# Refining a minibinder against a LytTR family protein

The starting design is a 68-residue minibinder, and its target is a LytTR family DNA-binding domain-containing protein from an unclassified Paenibacillus.

Target sequence: MDHIVVTNDIHATGGLILVKVDEILYFKSRMEKMHIKIVTSTADFDAMGSIKYWIDMMNNSGHRFKLIDRGTVVNVSKIAGINEREKTLMFAGRNTGNECTIAFHRYRQVRDELLELNNRICVI

Starting design: DEAGPWETVTVIAPHPKTGKPMRVPLRVRELFSKPDIARFGKPPVELEPVGDEEDPNEILAAFYAANQ

Predicted starting complex, target first:
Amino acid sequence: MDHIVVTNDIHATGGLILVKVDEILYFKSRMEKMHIKIVTSTADFDAMGSIKYWIDMMNNSGHRFKLIDRGTVVNVSKIAGINEREKTLMFAGRNTGNECTIAFHRYRQVRDELLELNNRICVI
Amino acid sequence: DEAGPWETVTVIAPHPKTGKPMRVPLRVRELFSKPDIARFGKPPVELEPVGDEEDPNEILAAFYAANQ
């Protein structure tokens, strides 16, 4: 079972926290240079590194993460649904609002790729 | 009762010299006395190397230094 080490904020004031890769729903770039927000079903965490660094590290380690919009990368296996009207992804157990919106100009391509990678996704 | 048992886990981290992702076995234990559990749903951890050759703090420090 693969883990990553993250922090509870960008200043690392609360020490180190272990997160299982399978708990990660998605990650987003932060305005702080070289930081990402890592989103799980229960809480958000911070880690250093770029979106490109993190997606490459995860995918080269045998996981499946996909860029859906500028600065947003999702764990494909965790997607429960796609809202066709709003072009947003949905995850079980957490309301993510509009944080996981597929880039409008690439919507059909990304949706079709996600459905091919995870046939359990429900399009609503 | 402030700390859980030591367990070995696999962490994905960059190799300190090459920067390539590697799986690193580490000994970890959870620290339960901290109020951060209520804030984040997870206790912070203490890390130790497995074996004598690699210090997990050096691996993690090299990771953060390489990303600055």

The structures and binding changes described here are all predictions, not measurements. Target residues are always identified as such, and all others belong to the binder.

The binder's first strand runs along the target's, with T10 and I12 forming backbone hydrogen bonds to target H3. Its third strand makes a similar link from V45 to target L16. I12, P14 and P21 lie against a helical patch spanning target Y53 to S61, while R23 and K42 form salt bridges with target D2 and E23, respectively. Each variant is built on, and compared with, the working design, meaning the best so far.

## 1. R23H

R23, in the second strand, pairs with the charge of target D2 and hydrogen-bonds to the backbone of target S61. With R23H, the predicted hold on the target is looser. Histidine hydrogen-bonds to target D2 and touches target S61, but the salt bridge and backbone bond are gone, probably because it is shorter and mostly uncharged.

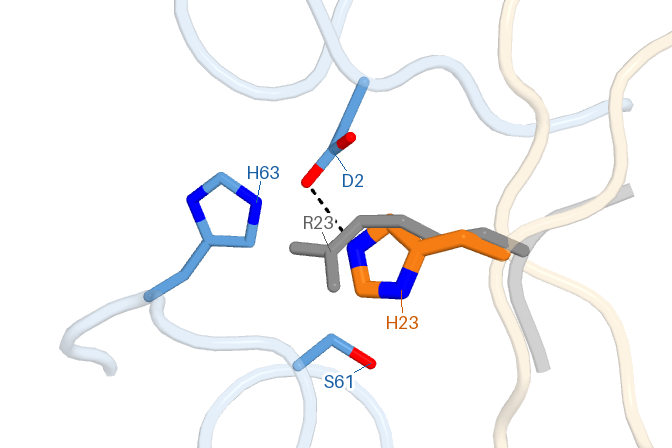
R23H beside target D2, S61 and H63, with the old side chain in gray, the new one in orange and target residues in blue. Dashes in these pictures mark polar contacts in a single prediction; the text goes by what most predictions agree on, which may be fewer bonds.

## 2. I12Y and P43F

The side chain of I12 nestles among target D2, M57, M58 and S61, while P43, in a loop, grazes target I17. Together, I12Y and P43F seem to strongly disfavor complex formation. No reliable bound arrangement emerges. Tyrosine may be too bulky for the isoleucine's niche, though either change could be responsible.

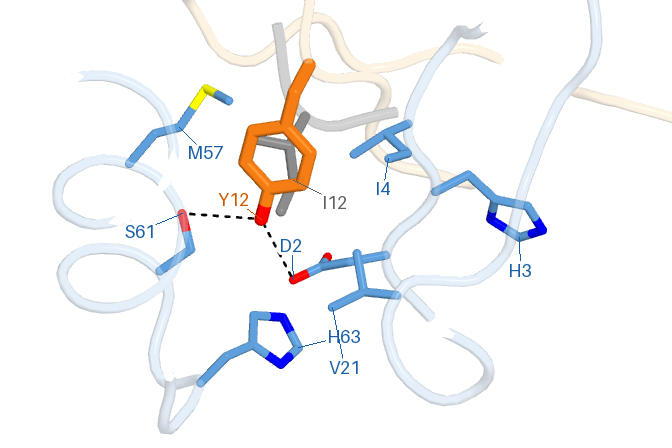
I12Y among target D2, H3, M57 and S61.

## 3. T10K, I12S and P14F

This variant alters the first strand at T10, bonded to target H3; at I12, in its niche; and at P14, against target Y53. Binding is expected to decrease. F14 reaches target Y53, W54 and M57, but S12 retains only target M57 and its backbone link. K10 loses a hydrogen bond to target H3, and R23 loses its bond to target S61. These losses plausibly outweigh the new aromatic contacts.

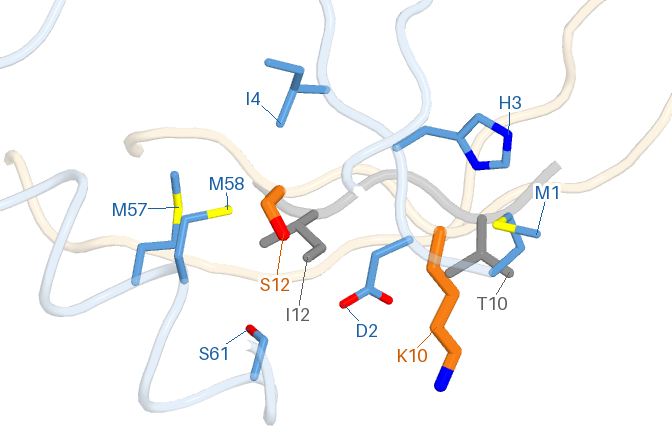
I12S and T10K near target D2, H3, M57, M58 and S61.

## 4. I12T, R23Y and Y64F

I12 and R23 both contact target D2 and S61, whereas Y64, in the second helix, only skims target V5. With all three replaced, the predicted hold is far looser. The complex cannot be modelled with confidence. Disturbing nonpolar packing and a neighboring salt bridge at once is a possible cause.

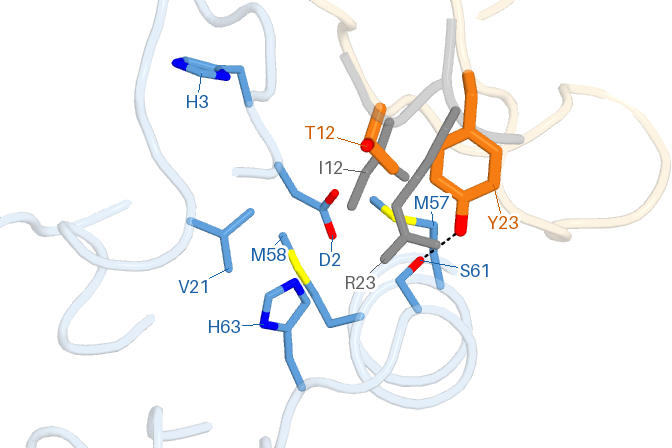
I12T and R23Y near target D2, M57, M58 and S61.

## 5. F32P and F63L

Neither F32, in a loop, nor F63, in the second helix, has a lasting contact with the target. The pair of changes is predicted to favor complex formation, and this variant becomes the working design. L63 meets target V5 and N67 gains target L16, while P32 stays out of the interface. The helix may settle better, or proline may stiffen the loop, and the two effects cannot be separated.

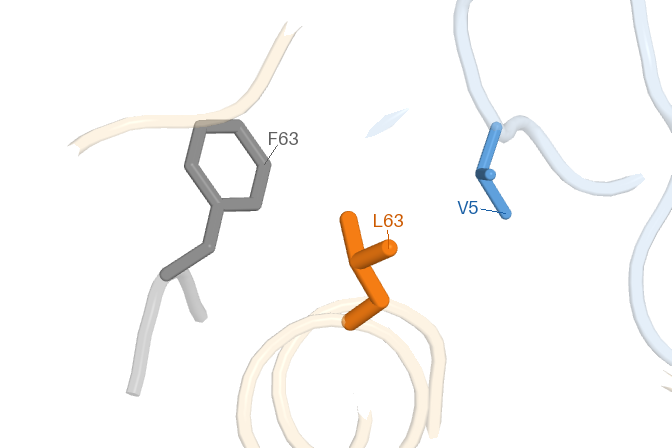
F63L beside target V5, with the old binder laid onto the new pose.

## 6. R23T

R23 still links target D2 and S61. With threonine in its place, binding is expected to decrease. T23 makes only glancing contact with either partner. As with histidine, the likely shortfall is in reach and positive charge.

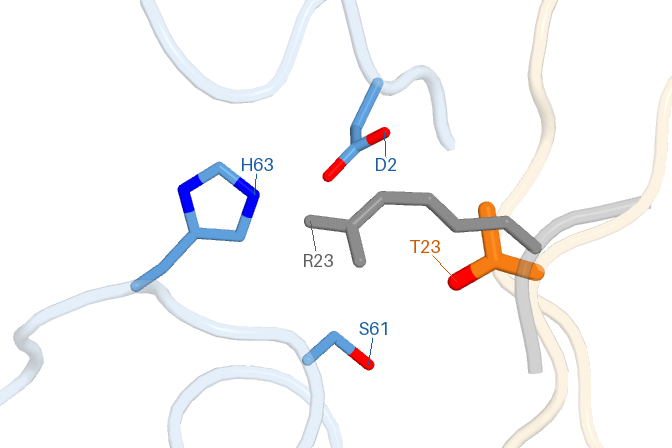
R23T near target D2, S61 and H63.

## 7. V45F

V45 lies against target L16 and shares a backbone hydrogen bond with it. V45F leaves the modelled hold far looser, with no dependable placement of the binder. Valine suits a strand and takes little room, so a phenyl ring may push the paired backbones apart.

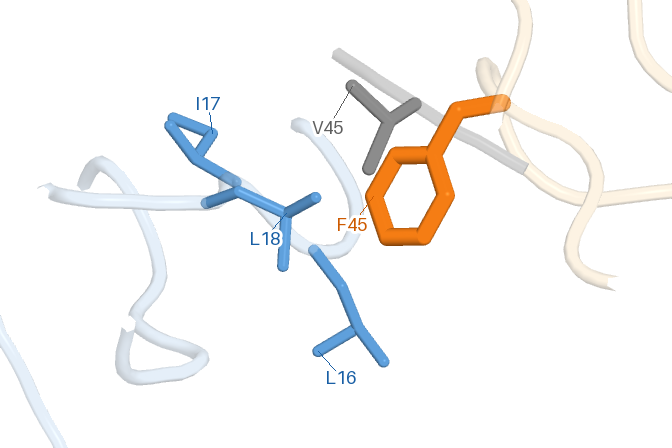
V45F alongside target L16, I17 and L18.

## 8. R23Y, F40Q and V45F

R23 bridges to target D2, F40 in the first helix rests on target N8, and V45 pairs with target L16. Replacing them seems to strongly disfavor complex formation. Again there is no trustworthy structure. V45F alone has the same effect, so little can be learned about the other changes.

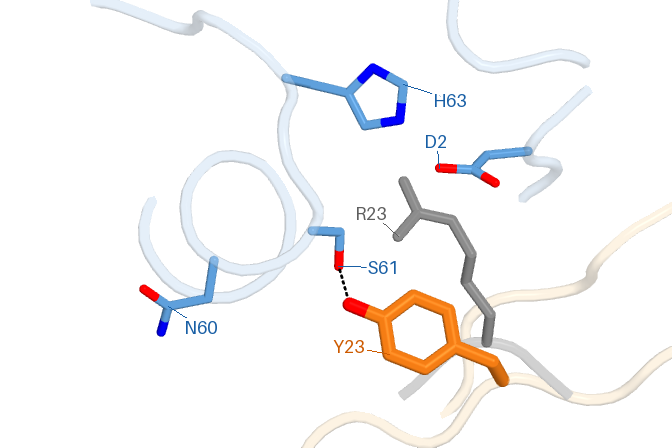
R23Y near target D2, N60, S61 and H63.

## 9. P35E and P56A

P35 and P56 lie in the first and second helices, and neither engages the target consistently. With both replaced, binding is expected to increase, so both changes enter the working design. The new residues also stay clear of the target, though V11 picks up target V5. Proline lacks the backbone NH used in helical hydrogen bonding, so removing it may steady the fold, but the contacts offer little explanation.

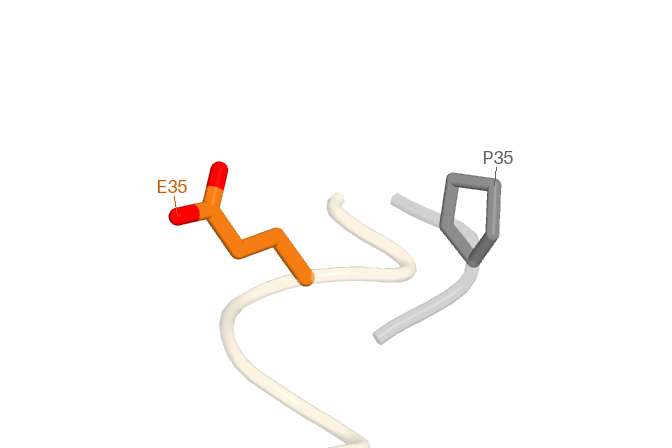
P35E with the old binder laid onto the new pose and no target residue close enough to draw.

## 10. L63F and Q68E

L63 touches target V5, and the terminal Q68 brushes target H11 and A12. With L63F and Q68E, the predicted hold is neither tighter nor looser, and the working design stands. F63 now reaches target V5 too, while E68 has no lasting partner. This cautions against crediting leucine alone for the gain in variant 5.

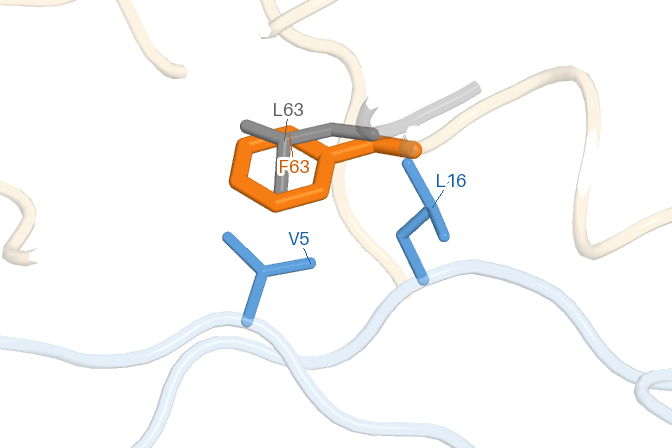
L63F beside target V5 and L16.

## 11. A13I and K42Y

A13 lightly touches target M57. K42 stretches from its loop across target I17, V19 and F45 and forms a salt bridge with target E23. The two changes seem to strongly disfavor complex formation. I13 adds nothing, and V11 shifts from target V5 to target H3. Y42 keeps the nonpolar contacts and adds target A43, but loses the salt bridge. That loss is the likeliest cause, although it is not tested separately.

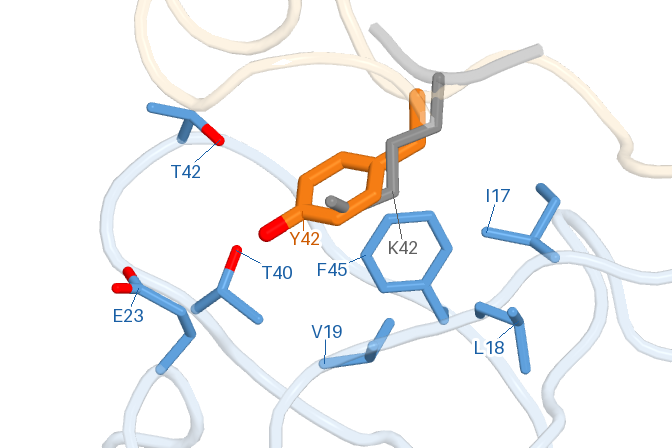
K42Y among target I17, V19, E23 and F45.

## 12. L60V

L60, in the second helix, has no persistent target partner. With L60V, binding is expected to increase, and the change is carried forward. V60 is likewise outside the interface, but P44 gains target G15 while V11 loses target V5. The smaller side chain may adjust the binder's internal packing, since direct contacts do not explain the result.

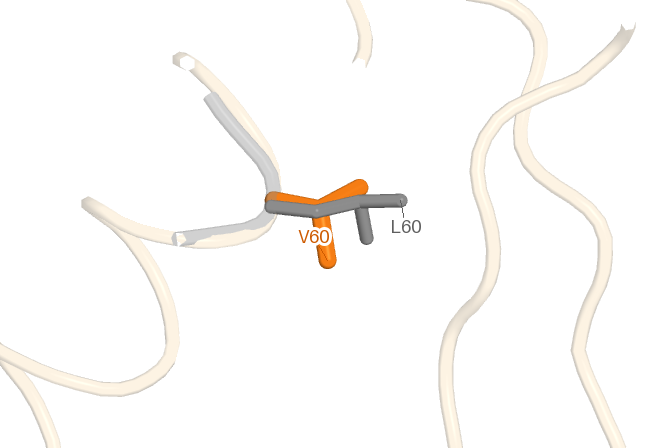
L60V, with no target residue near enough to show.

## 13. I12T

I12, set among target D2, M57, M58 and S61, now changes on its own. The predicted hold is far looser. T12 keeps the backbone bond to target H3, and V11 gains contact with that histidine, but the threonine side chain reaches only target M57. Threonine is branched like isoleucine yet smaller and polar, which suggests that this methionine-lined niche needs nonpolar filling.

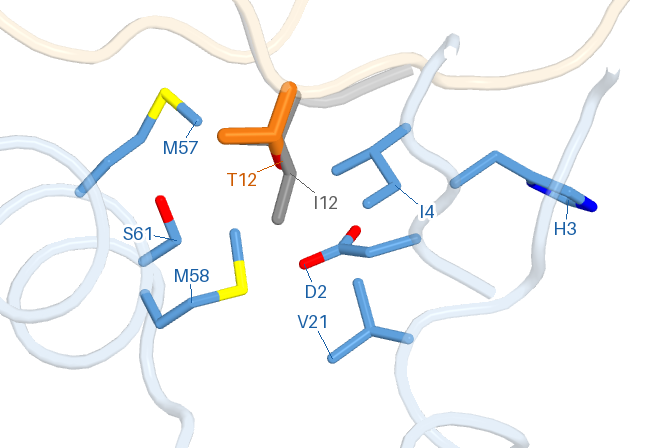
I12T among target D2, H3, M57, M58 and S61.

## 14. Y64F

In the working design, Y64 leans on target L16. Removing its hydroxyl with Y64F seems to disfavor complex formation. F64 keeps the same contact, and F40 even gains target A43, so the contacts do not account for the decline.

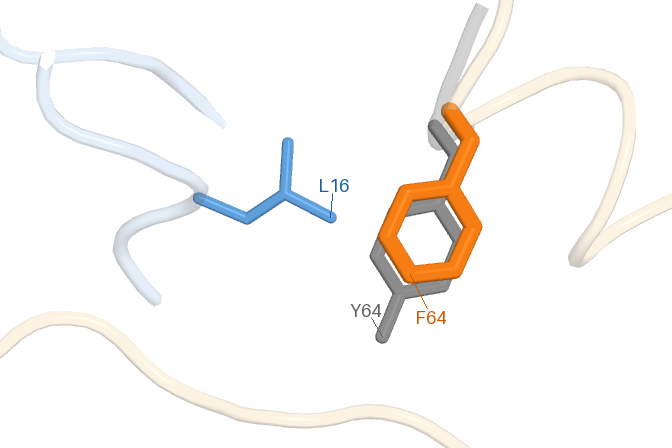
Y64F next to target L16.

## 15. N67F

N67, near the end of the second helix, currently touches target V6 and L16. With N67F, binding is expected to stay about level, and the change is not kept. The ring extends to target T7 and I10 as well, while P21 loses target N60. Broader contact by itself does not appear to be enough here.

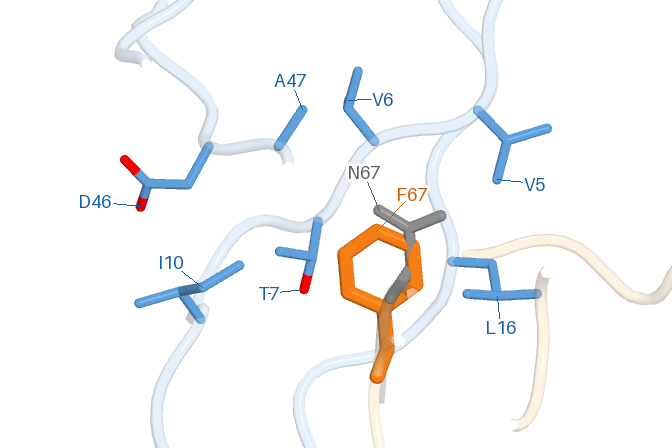
N67F among target V6, T7, I10 and L16.

## 16. P14A, P21A and N67Y

P14 now only skims target Y53 and M57, P21 rests on target M57 and N60, and N67 meets target V6 and L16. With these three changes the predicted hold is tighter, and all join the working design.

A14 settles against target Y53 and A21 keeps target M57, though P44 slips off target G15. Y67 covers the same residues that phenylalanine does, adds target A47 and M48, and hydrogen-bonds to the backbone of target M48. A hydroxyl anchoring the ring is an attractive explanation, but the two alanines may also contribute.

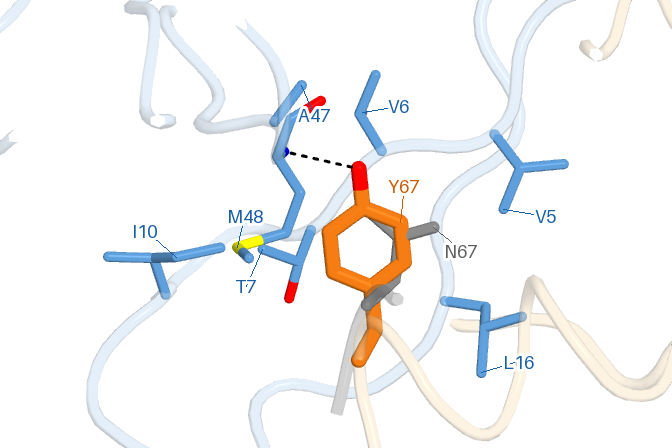
N67Y among target V6, T7, I10, L16, A47 and M48.

## 17. P43I and L63M

P43 sits at the fringe of target L16 and I17, and L63 contacts target V5. P43I with L63M seems to disfavor complex formation. M63 keeps its partner, but I43 has none. Nearby, F40 loses target F45 and K42 loses target V19, while Y67 loses target V6. Proline may help shape the loop that presents K42, although methionine could share the blame.

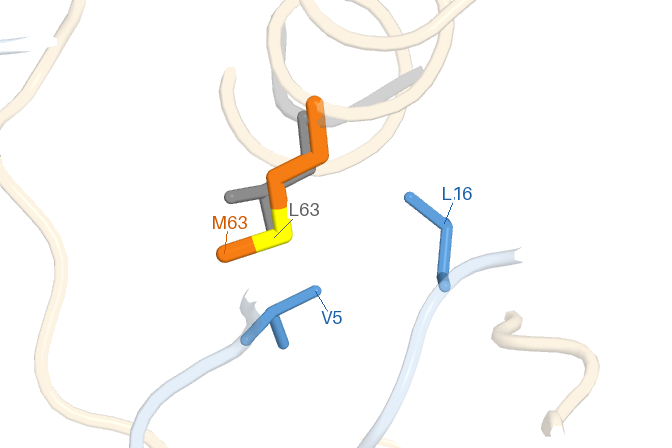
L63M near target V5 and L16.

## 18. T10I, A13K and P44K

T10 hydrogen-bonds to target H3, A13 grazes target M57, and P44 brushes target G15, L16 and I17. With all three changed, binding is expected to stay about level, so none is adopted. I10 preserves the bonds to target H3, K13 hydrogen-bonds to target Y53, and K44 lies over target G14 and G15. V11 gains target V5, I12 trades target M57 for target I4, and V45 loses target L18. Gains and losses may simply cancel.

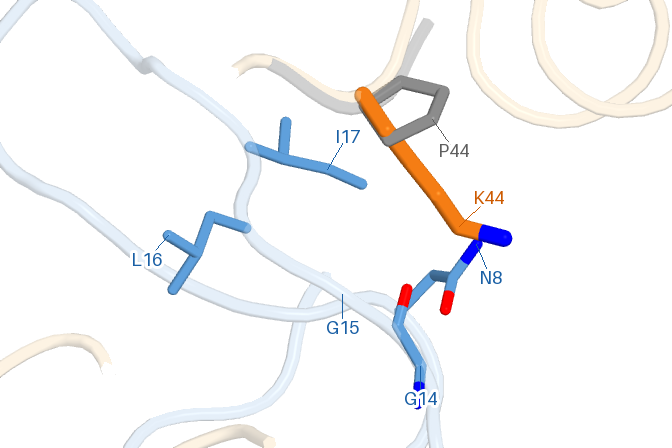
P44K near target G14, G15, L16 and I17.

## 19. R23I and P44D

R23 holds target D2 and S61, while P44 lies loosely beside target G15, L16 and I17. With R23I and P44D, the predicted hold is far looser, and no convincing complex forms in the model. Isoleucine cannot supply arginine's salt bridge, which fits the earlier results at this position, but aspartate may add its own penalty.

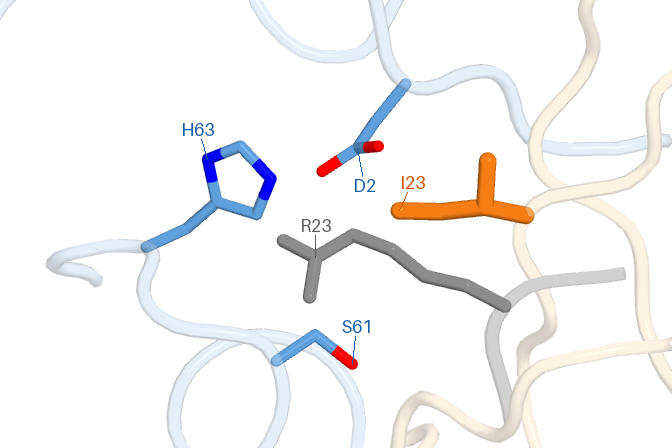
R23I near target D2, S61 and H63, with the variant laid onto the earlier design's pose.

## What this target wants from a binder

The best design is variant 16, which carries P14A, P21A, F32P, P35E, P56A, L60V, F63L and N67Y. Its interface is modelled with confidence, and it is predicted to bind far better than the starting design.

Final design: DEAGPWETVTVIAAHPKTGKAMRVPLRVRELPSKEDIARFGKPPVELEPVGDEEDANEIVAALYAAYQ

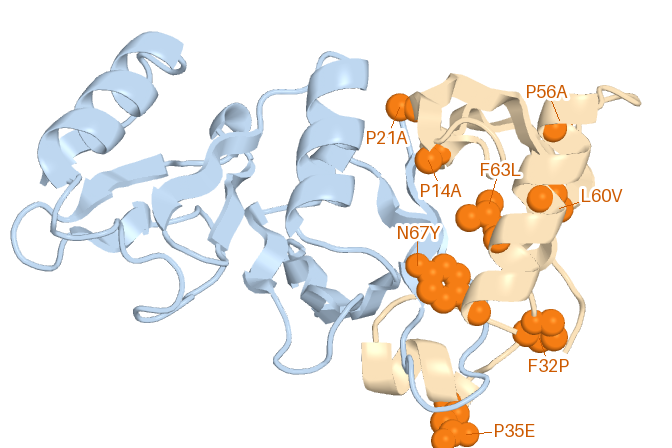
The whole final complex, with the target in pale blue, the binder in pale orange and side chains that differ from the start as orange spheres.

The predictions favor preserving the backbone pairing of T10 and I12 with target H3, and of V45 with target L16, using side chains that fit closely. Position 12 prefers nonpolar isoleucine against target M57 and M58, and position 45 prefers compact valine over phenylalanine. They also favor long, positive side chains opposite the target's acids: arginine at 23 for target D2 and, on less direct evidence, lysine at 42 for target E23.

Along the second helix, the models favor a nonpolar residue at 63 against target V5, tyrosine at 64 against target L16 and, in company with alanines at 14 and 21, tyrosine at 67 reaching the backbone of target M48. Changes outside the interface can help too, as L60V and the removal of the helical prolines suggest. The predictions argue against small polar residues at 12, an aromatic ring at 45, and giving up either salt bridge, even when the replacement touches more of the target.